The target was the ribonuclease P protein component from Candidatus Borkfalkia.

Target sequence: MYTRLKKNNEFQRLFTRGKKCFSPALIILYMPSDRMRLGVCVSKKHGKSVRRNRIKRLLREAFRRECPLFPRGYSVILIPKQAEEYSLSAFEKSLHSAMTREGLLK

Starting antibody Fv, numbered sequentially along each chain: VH: QVQLQESGAEVMKPGASVKISCKATGYTDTGQVTEWVKQRPGHGLEWIGEIWEDFGFTYYNEKFKGKATFTADTSSNTAYMQLSSLTSEDSAVYYCARLVSEDIYWGQGTTLTVSS VL: DIELTQSPATLSVTPGDSVSLSCRASQSVSKNLHWYQQKSHESPRLLIKYTSQLASGIPSRFSGSGSGTDFTLSINSVETEDFGMYFCQQIGDQPYTFGGGTKLEIK

Nothing here was measured experimentally; the structures and binding effects were all computational predictions.

## Step 1: VH D29V + F55Y

With VH D29V + F55Y, the antibody was predicted to bind more weakly than the starting design, which remained the baseline. VH Asp29 had rested against target Lys81 and hydrogen-bonded to the Gln82 backbone, whereas valine only grazed Gln82. VH Tyr55 kept phenylalanine's contacts with target Phe15, Cys41 and Ile79 but lost Ser43. Either the missing hydrogen bond or a hydroxyl in largely nonpolar surroundings could have been costly.

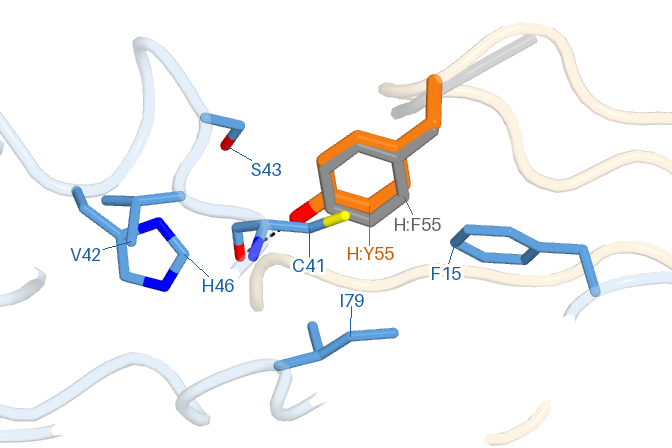
VH F55Y is shown with the old side chain in gray, the new in orange, and target residues including Phe15, Cys41 and Ile79 in blue. Dashes in these pictures mark polar contacts in a single prediction; the text counts only contacts that most of the models share.

## Step 2: VH W52V

VH W52V made predicted binding far weaker and was dropped. The tryptophan had lain against target Phe15, Lys20, Ile27, Leu29 and Ile79 while hydrogen-bonding to the Phe15 backbone. The variant could not be placed reliably on the target. Although hydrophobic, valine was probably too small to cover this broad patch.

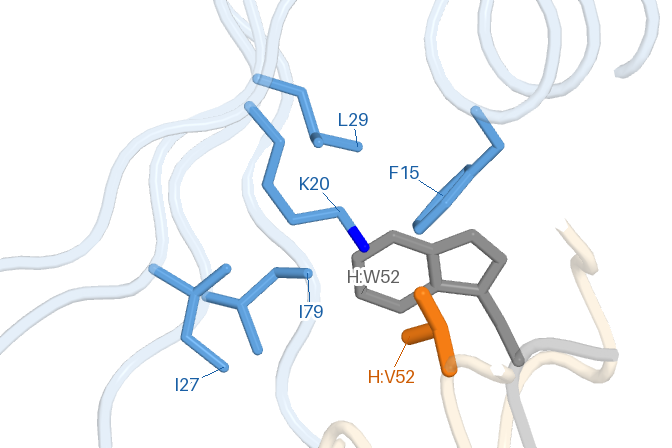
VH W52V is shown with target Phe15, Lys20, Ile27, Leu29 and Ile79.

## Step 3: VH L99R + I104V

The VH L99R + I104V variant was predicted to bind more weakly, so the baseline stood. VH Arg99 met target Phe22 as leucine had, and neither residue at VH 104 touched the target consistently. VH Thr30 lost its hydrogen bond to the target Pro80 backbone. Partly burying a charge may have hurt, but the contacts gave no clear explanation.

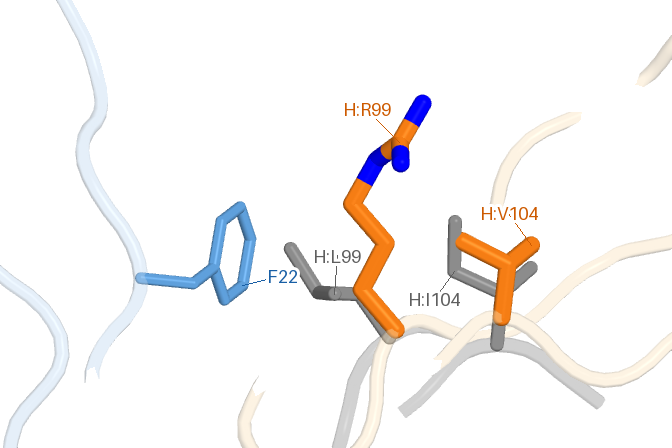
VH L99R + I104V appear with target Phe22, the old binder laid onto the new pose.

## Step 4: VL Y96L

Predicted binding was about the same with VL Y96L, which was not kept. Leucine gave up tyrosine's hydrogen bond to target Lys20, and the bond from VH Thr30 to target Pro80 disappeared again. Neither bond therefore seemed essential.

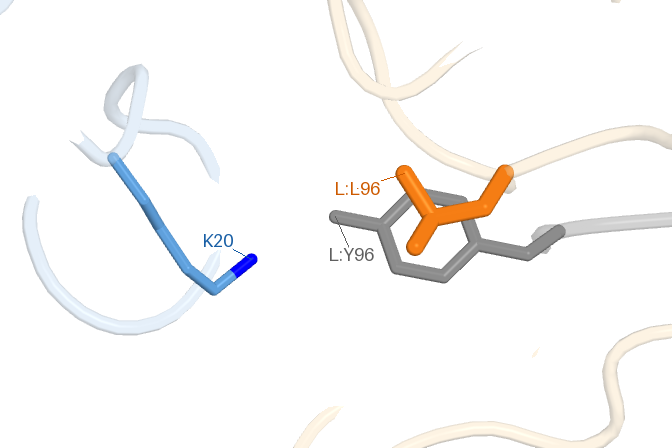
VL Y96L is shown with target Lys20.

## Step 5: VH F57Q + E102R

Combining VH F57Q + E102R gave a design predicted to bind far more weakly, and it was discarded. VH Phe57 had covered target Phe11, Gln12 and Phe15; glutamine retained only Phe15. VH Glu102 had leaned on target Phe22, whereas arginine merely brushed Pro24. The antibody also shifted, and VH Asp29 lost its contacts. Removing an aromatic ring from the target helix was a plausible cause, though inseparable from the charge reversal.

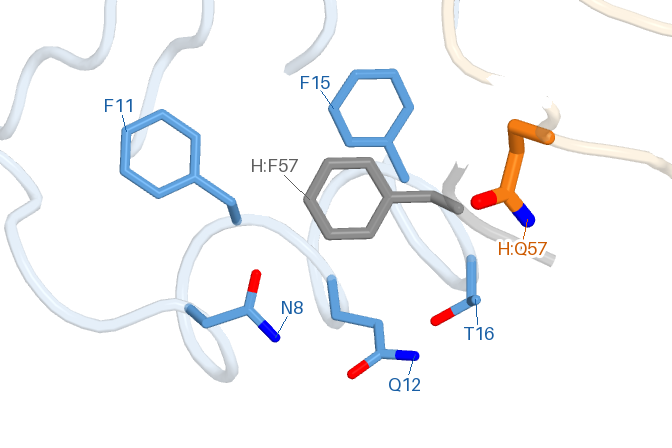
VH F57Q appears with target Phe11, Gln12 and Phe15.

## Step 6: VH T28I + W52D

VH T28I + W52D was predicted to bind far more weakly and was set aside. No dependable model of the complex emerged. VH Thr28 had only skimmed target Gln82, so suspicion fell on replacing the large VH Trp52 ring with a small charged group facing hydrophobic residues, an inference consistent with step 2.

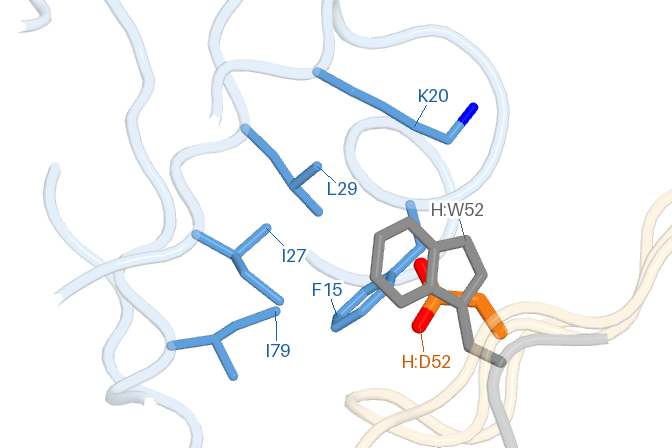
VH W52D is laid onto the earlier design's pose, with target Phe15, Lys20, Ile27, Leu29 and Ile79.

## Step 7: VH T30A

VH T30A left predicted binding essentially unchanged, and the baseline kept threonine. Alanine still touched target Gln82 but lost Ser43, Lys45, His46 and the bond to the Pro80 backbone. VH Asp54 gained a hydrogen bond to target Ser43. That may have compensated, or threonine's contacts may have been worth little.

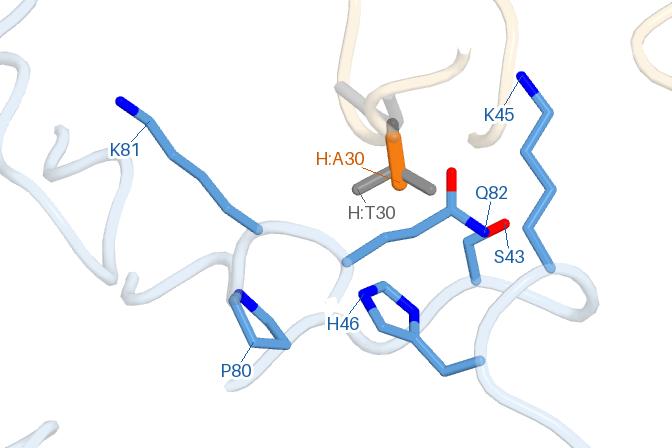
VH T30A is shown with target Ser43, Lys45, His46, Pro80 and Gln82.

## Step 8: VH Y59L + VL Q94S

After VH Y59L + VL Q94S, the antibody was predicted to bind more weakly, and neither change was retained. VH Leu59 preserved contact with target Thr16, while VL Ser94 lost glutamine's faint contacts with target Thr16 and Lys20. Elsewhere, VL Tyr50 reached target Phe22 and VH Asp29 left target Lys81. The smaller side chains perhaps filled the interface less well.

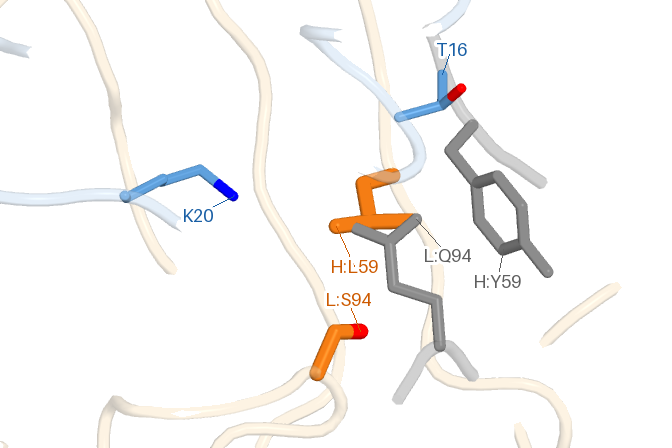
VH Y59L + VL Q94S appear with target Thr16 and Lys20.

## Step 9: VL N32R

With VL N32R, the design was predicted to bind far more tightly and became the baseline. Asparagine had scarcely reached target Lys19. Arginine lay along that residue, hydrogen-bonded to the target Lys20 backbone and formed a salt bridge with target Glu102. The VL Gly92 backbone also gained a bond to target Lys19. Arginine's length and positive tip apparently engaged partners beyond asparagine's reach.

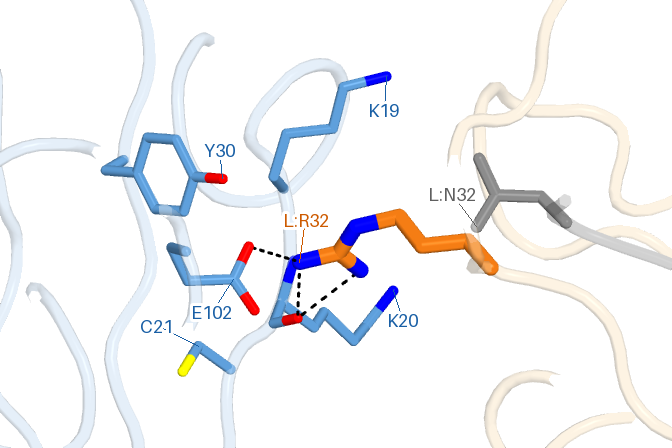
VL N32R is shown with target Lys19, Lys20 and Glu102.

## Step 10: VH D29G + G31E

VH D29G + G31E was predicted to bind about as tightly as the new baseline and was not adopted. VH Gly29 lost aspartate's hold on target Lys81 and the Gln82 backbone, while VH Glu31 settled against target Ile27 and Lys81. Loss and gain may have cancelled.

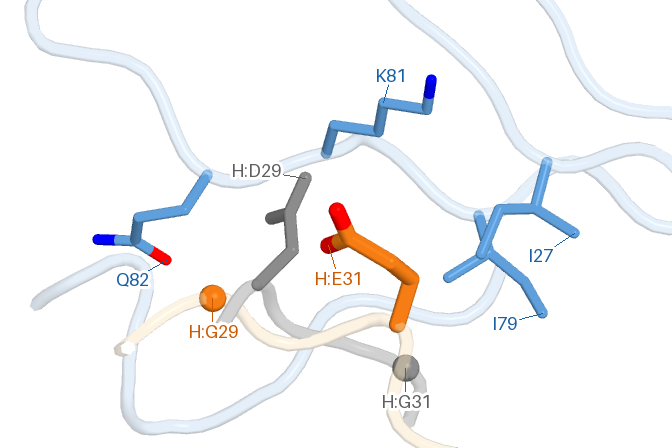
VH D29G + G31E appear with target Ile27, Ile79, Lys81 and Gln82.

## Step 11: VH Y27L

VH Y27L made no appreciable difference to predicted binding, leaving the baseline in place. Neither side chain made lasting contact with the target, which probably explained the tolerance.

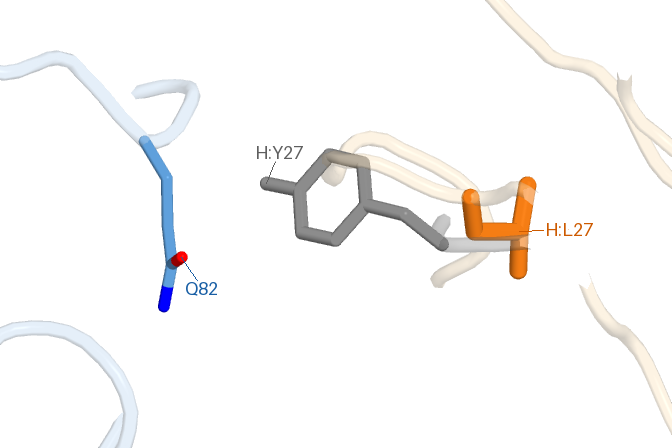
VH Y27L is shown with target Gln82.

## Step 12: VH F57Y + VL Q94T

The antibody carrying VH F57Y + VL Q94T was predicted to bind more tightly, and both changes joined the baseline. VH Tyr57 kept the ring against target Phe11, Gln12 and Phe15 and added a hydrogen bond to Asn8. VL Thr94 replaced glancing contacts with a hydrogen bond to the target Thr16 backbone. Either new bond, or both, could have supplied the gain.

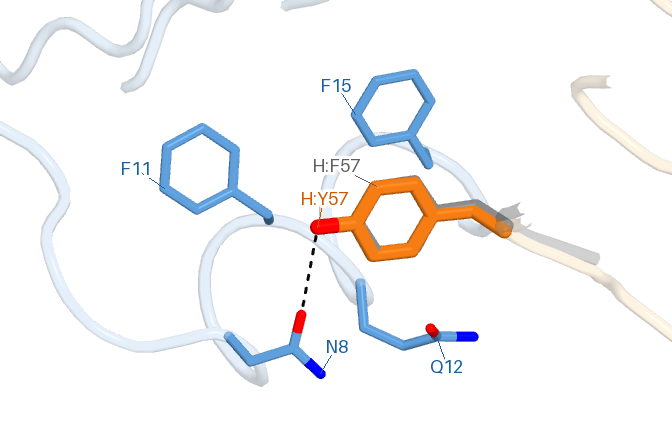
VH F57Y appears with target Asn8, Phe11, Gln12 and Phe15.

## Step 13: VH F55N + VL Y96D

Predicted binding became far weaker with VH F55N + VL Y96D, so the pair was dropped. The variant had no trustworthy bound arrangement. VH Phe55 had nestled among target Phe15, Cys41, Ser43 and Ile79, a site that small, polar asparagine probably filled poorly. VL Tyr96, bonded to target Lys20, had been replaceable by leucine, but aspartate's charge could have carried its own penalty.

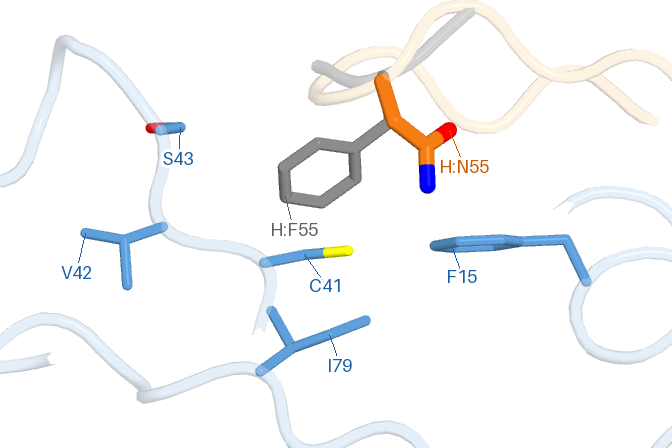
VH F55N is laid onto the earlier design's pose, with target Phe15, Cys41, Ser43 and Ile79.

## Step 14: VH Y57W + Y59F

VH Y57W + Y59F was predicted to bind far more weakly and was not carried forward. VH Trp57 met target Phe15 and Cys41, abandoning Asn8, Phe11 and Gln12, while VH Phe59 moved from target Thr16 to Phe15. The antibody shifted, bringing VH Glu102 close to the likewise negative target Glu102. Tryptophan's bulk may have forced the move, although the hydroxyl lost at VH 59 could also have mattered.

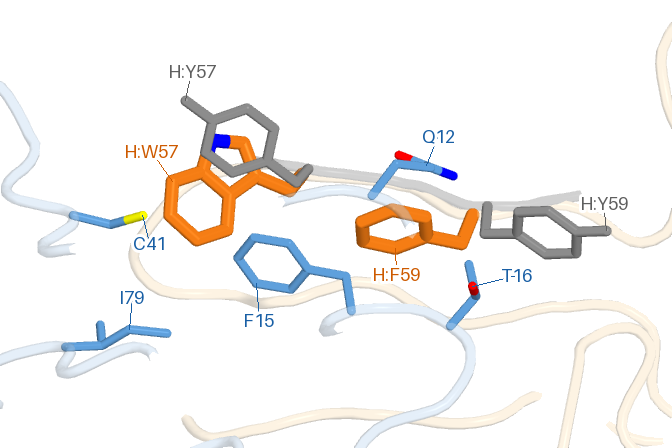
VH Y57W + Y59F appear with target Gln12, Phe15, Thr16 and Cys41, the old binder laid onto the new pose.

## Step 15: VH G31V + S101D

With VH G31V + S101D, the design was predicted to bind more tightly and became the baseline. VH Val31 pressed against target Ile27 and Ile79, which glycine had hardly reached. VH Asp101 formed a salt bridge with target Lys81, where serine had lacked a consistent partner. Nearby contacts rearranged: VH Phe55 gained target Val42, while the bonds to the target Pro80 and Gln82 backbones vanished. Hydrophobic filling and charge pairing were both plausible contributors.

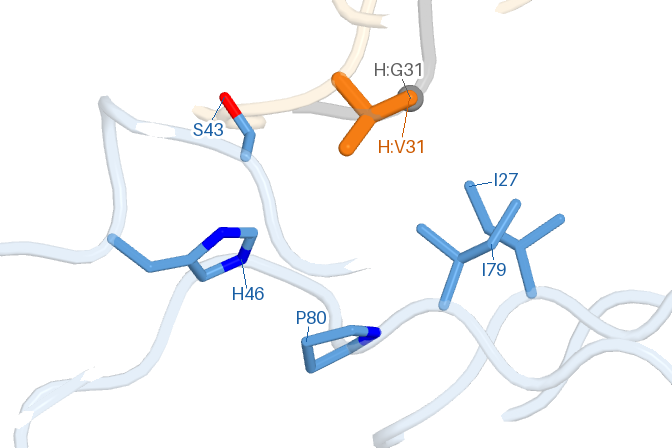
VH G31V is shown with target residues including Ile27 and Ile79.

## Step 16: VH E50Q + D54G

The VH E50Q + D54G variant was predicted to bind more weakly, and the baseline held. VH Gln50 traded a salt bridge with target Lys20 for a hydrogen bond to the Phe15 backbone. VH Gly54 lost aspartate's salt bridge with target Lys45 and its bond to Ser43. Neutral replacements apparently could not make up for the lost charge pairing.

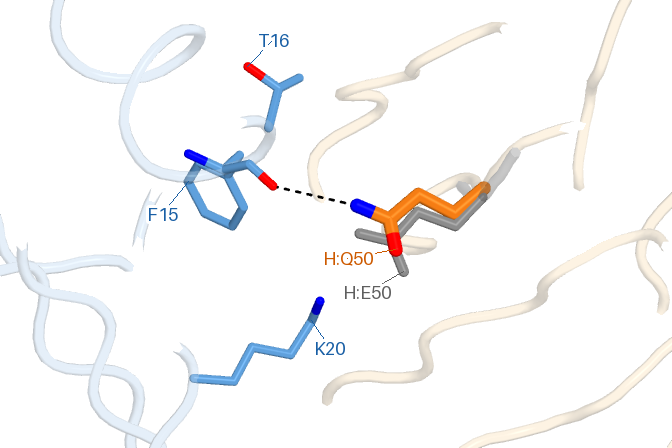
VH E50Q appears with target Phe15, Thr16 and Lys20.

## The final design

The best design came from step 15 and was predicted to bind far more tightly than the start. It carried VH G31V + F57Y + S101D and VL N32R + Q94T.

Final sequence: VH: QVQLQESGAEVMKPGASVKISCKATGYTDTVQVTEWVKQRPGHGLEWIGEIWEDFGYTYYNEKFKGKATFTADTSSNTAYMQLSSLTSEDSAVYYCARLVDEDIYWGQGTTLTVSS VL: DIELTQSPATLSVTPGDSVSLSCRASQSVSKRLHWYQQKSHESPRLLIKYTSQLASGIPSRFSGSGSGTDFTLSINSVETEDFGMYFCQQIGDTPYTFGGGTKLEIK

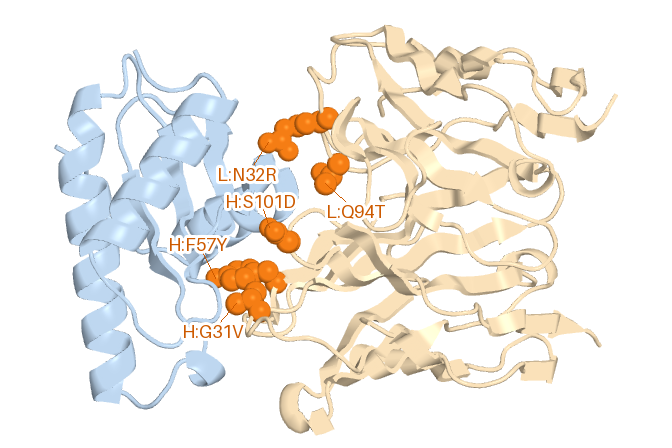
The final complex is shown with the target in pale blue, the binder in pale orange, and side chains that differ from the start as orange spheres.

## What the predictions favored

The predictions favored an aromatic core around target Phe15: tryptophan at VH 52, phenylalanine at VH 55 and tyrosine at VH 57, which also reached target Asn8. Valine at VH 31 extended the hydrophobic cover over target Ile27 and Ile79, and VH Leu99 met target Phe22.

Around this core, they favored complementary charges and hydrogen bonds. The clearest case was arginine at VL 32, which reached target Glu102 and the Lys20 backbone. Acidic residues at VH 50, 54 and 101 paired with target Lys20, Lys45 and Lys81, respectively, and VL Thr94 bonded to the target Thr16 backbone. Among all these positions, only VH 52 and VL 32 were changed alone, so the other preferences were less certain.

The predictions argued against shrinking VH Trp52 and, more tentatively, against removing the rings at VH 55 or 57, enlarging VH 57 to tryptophan, or neutralizing VH 50 and 54 together.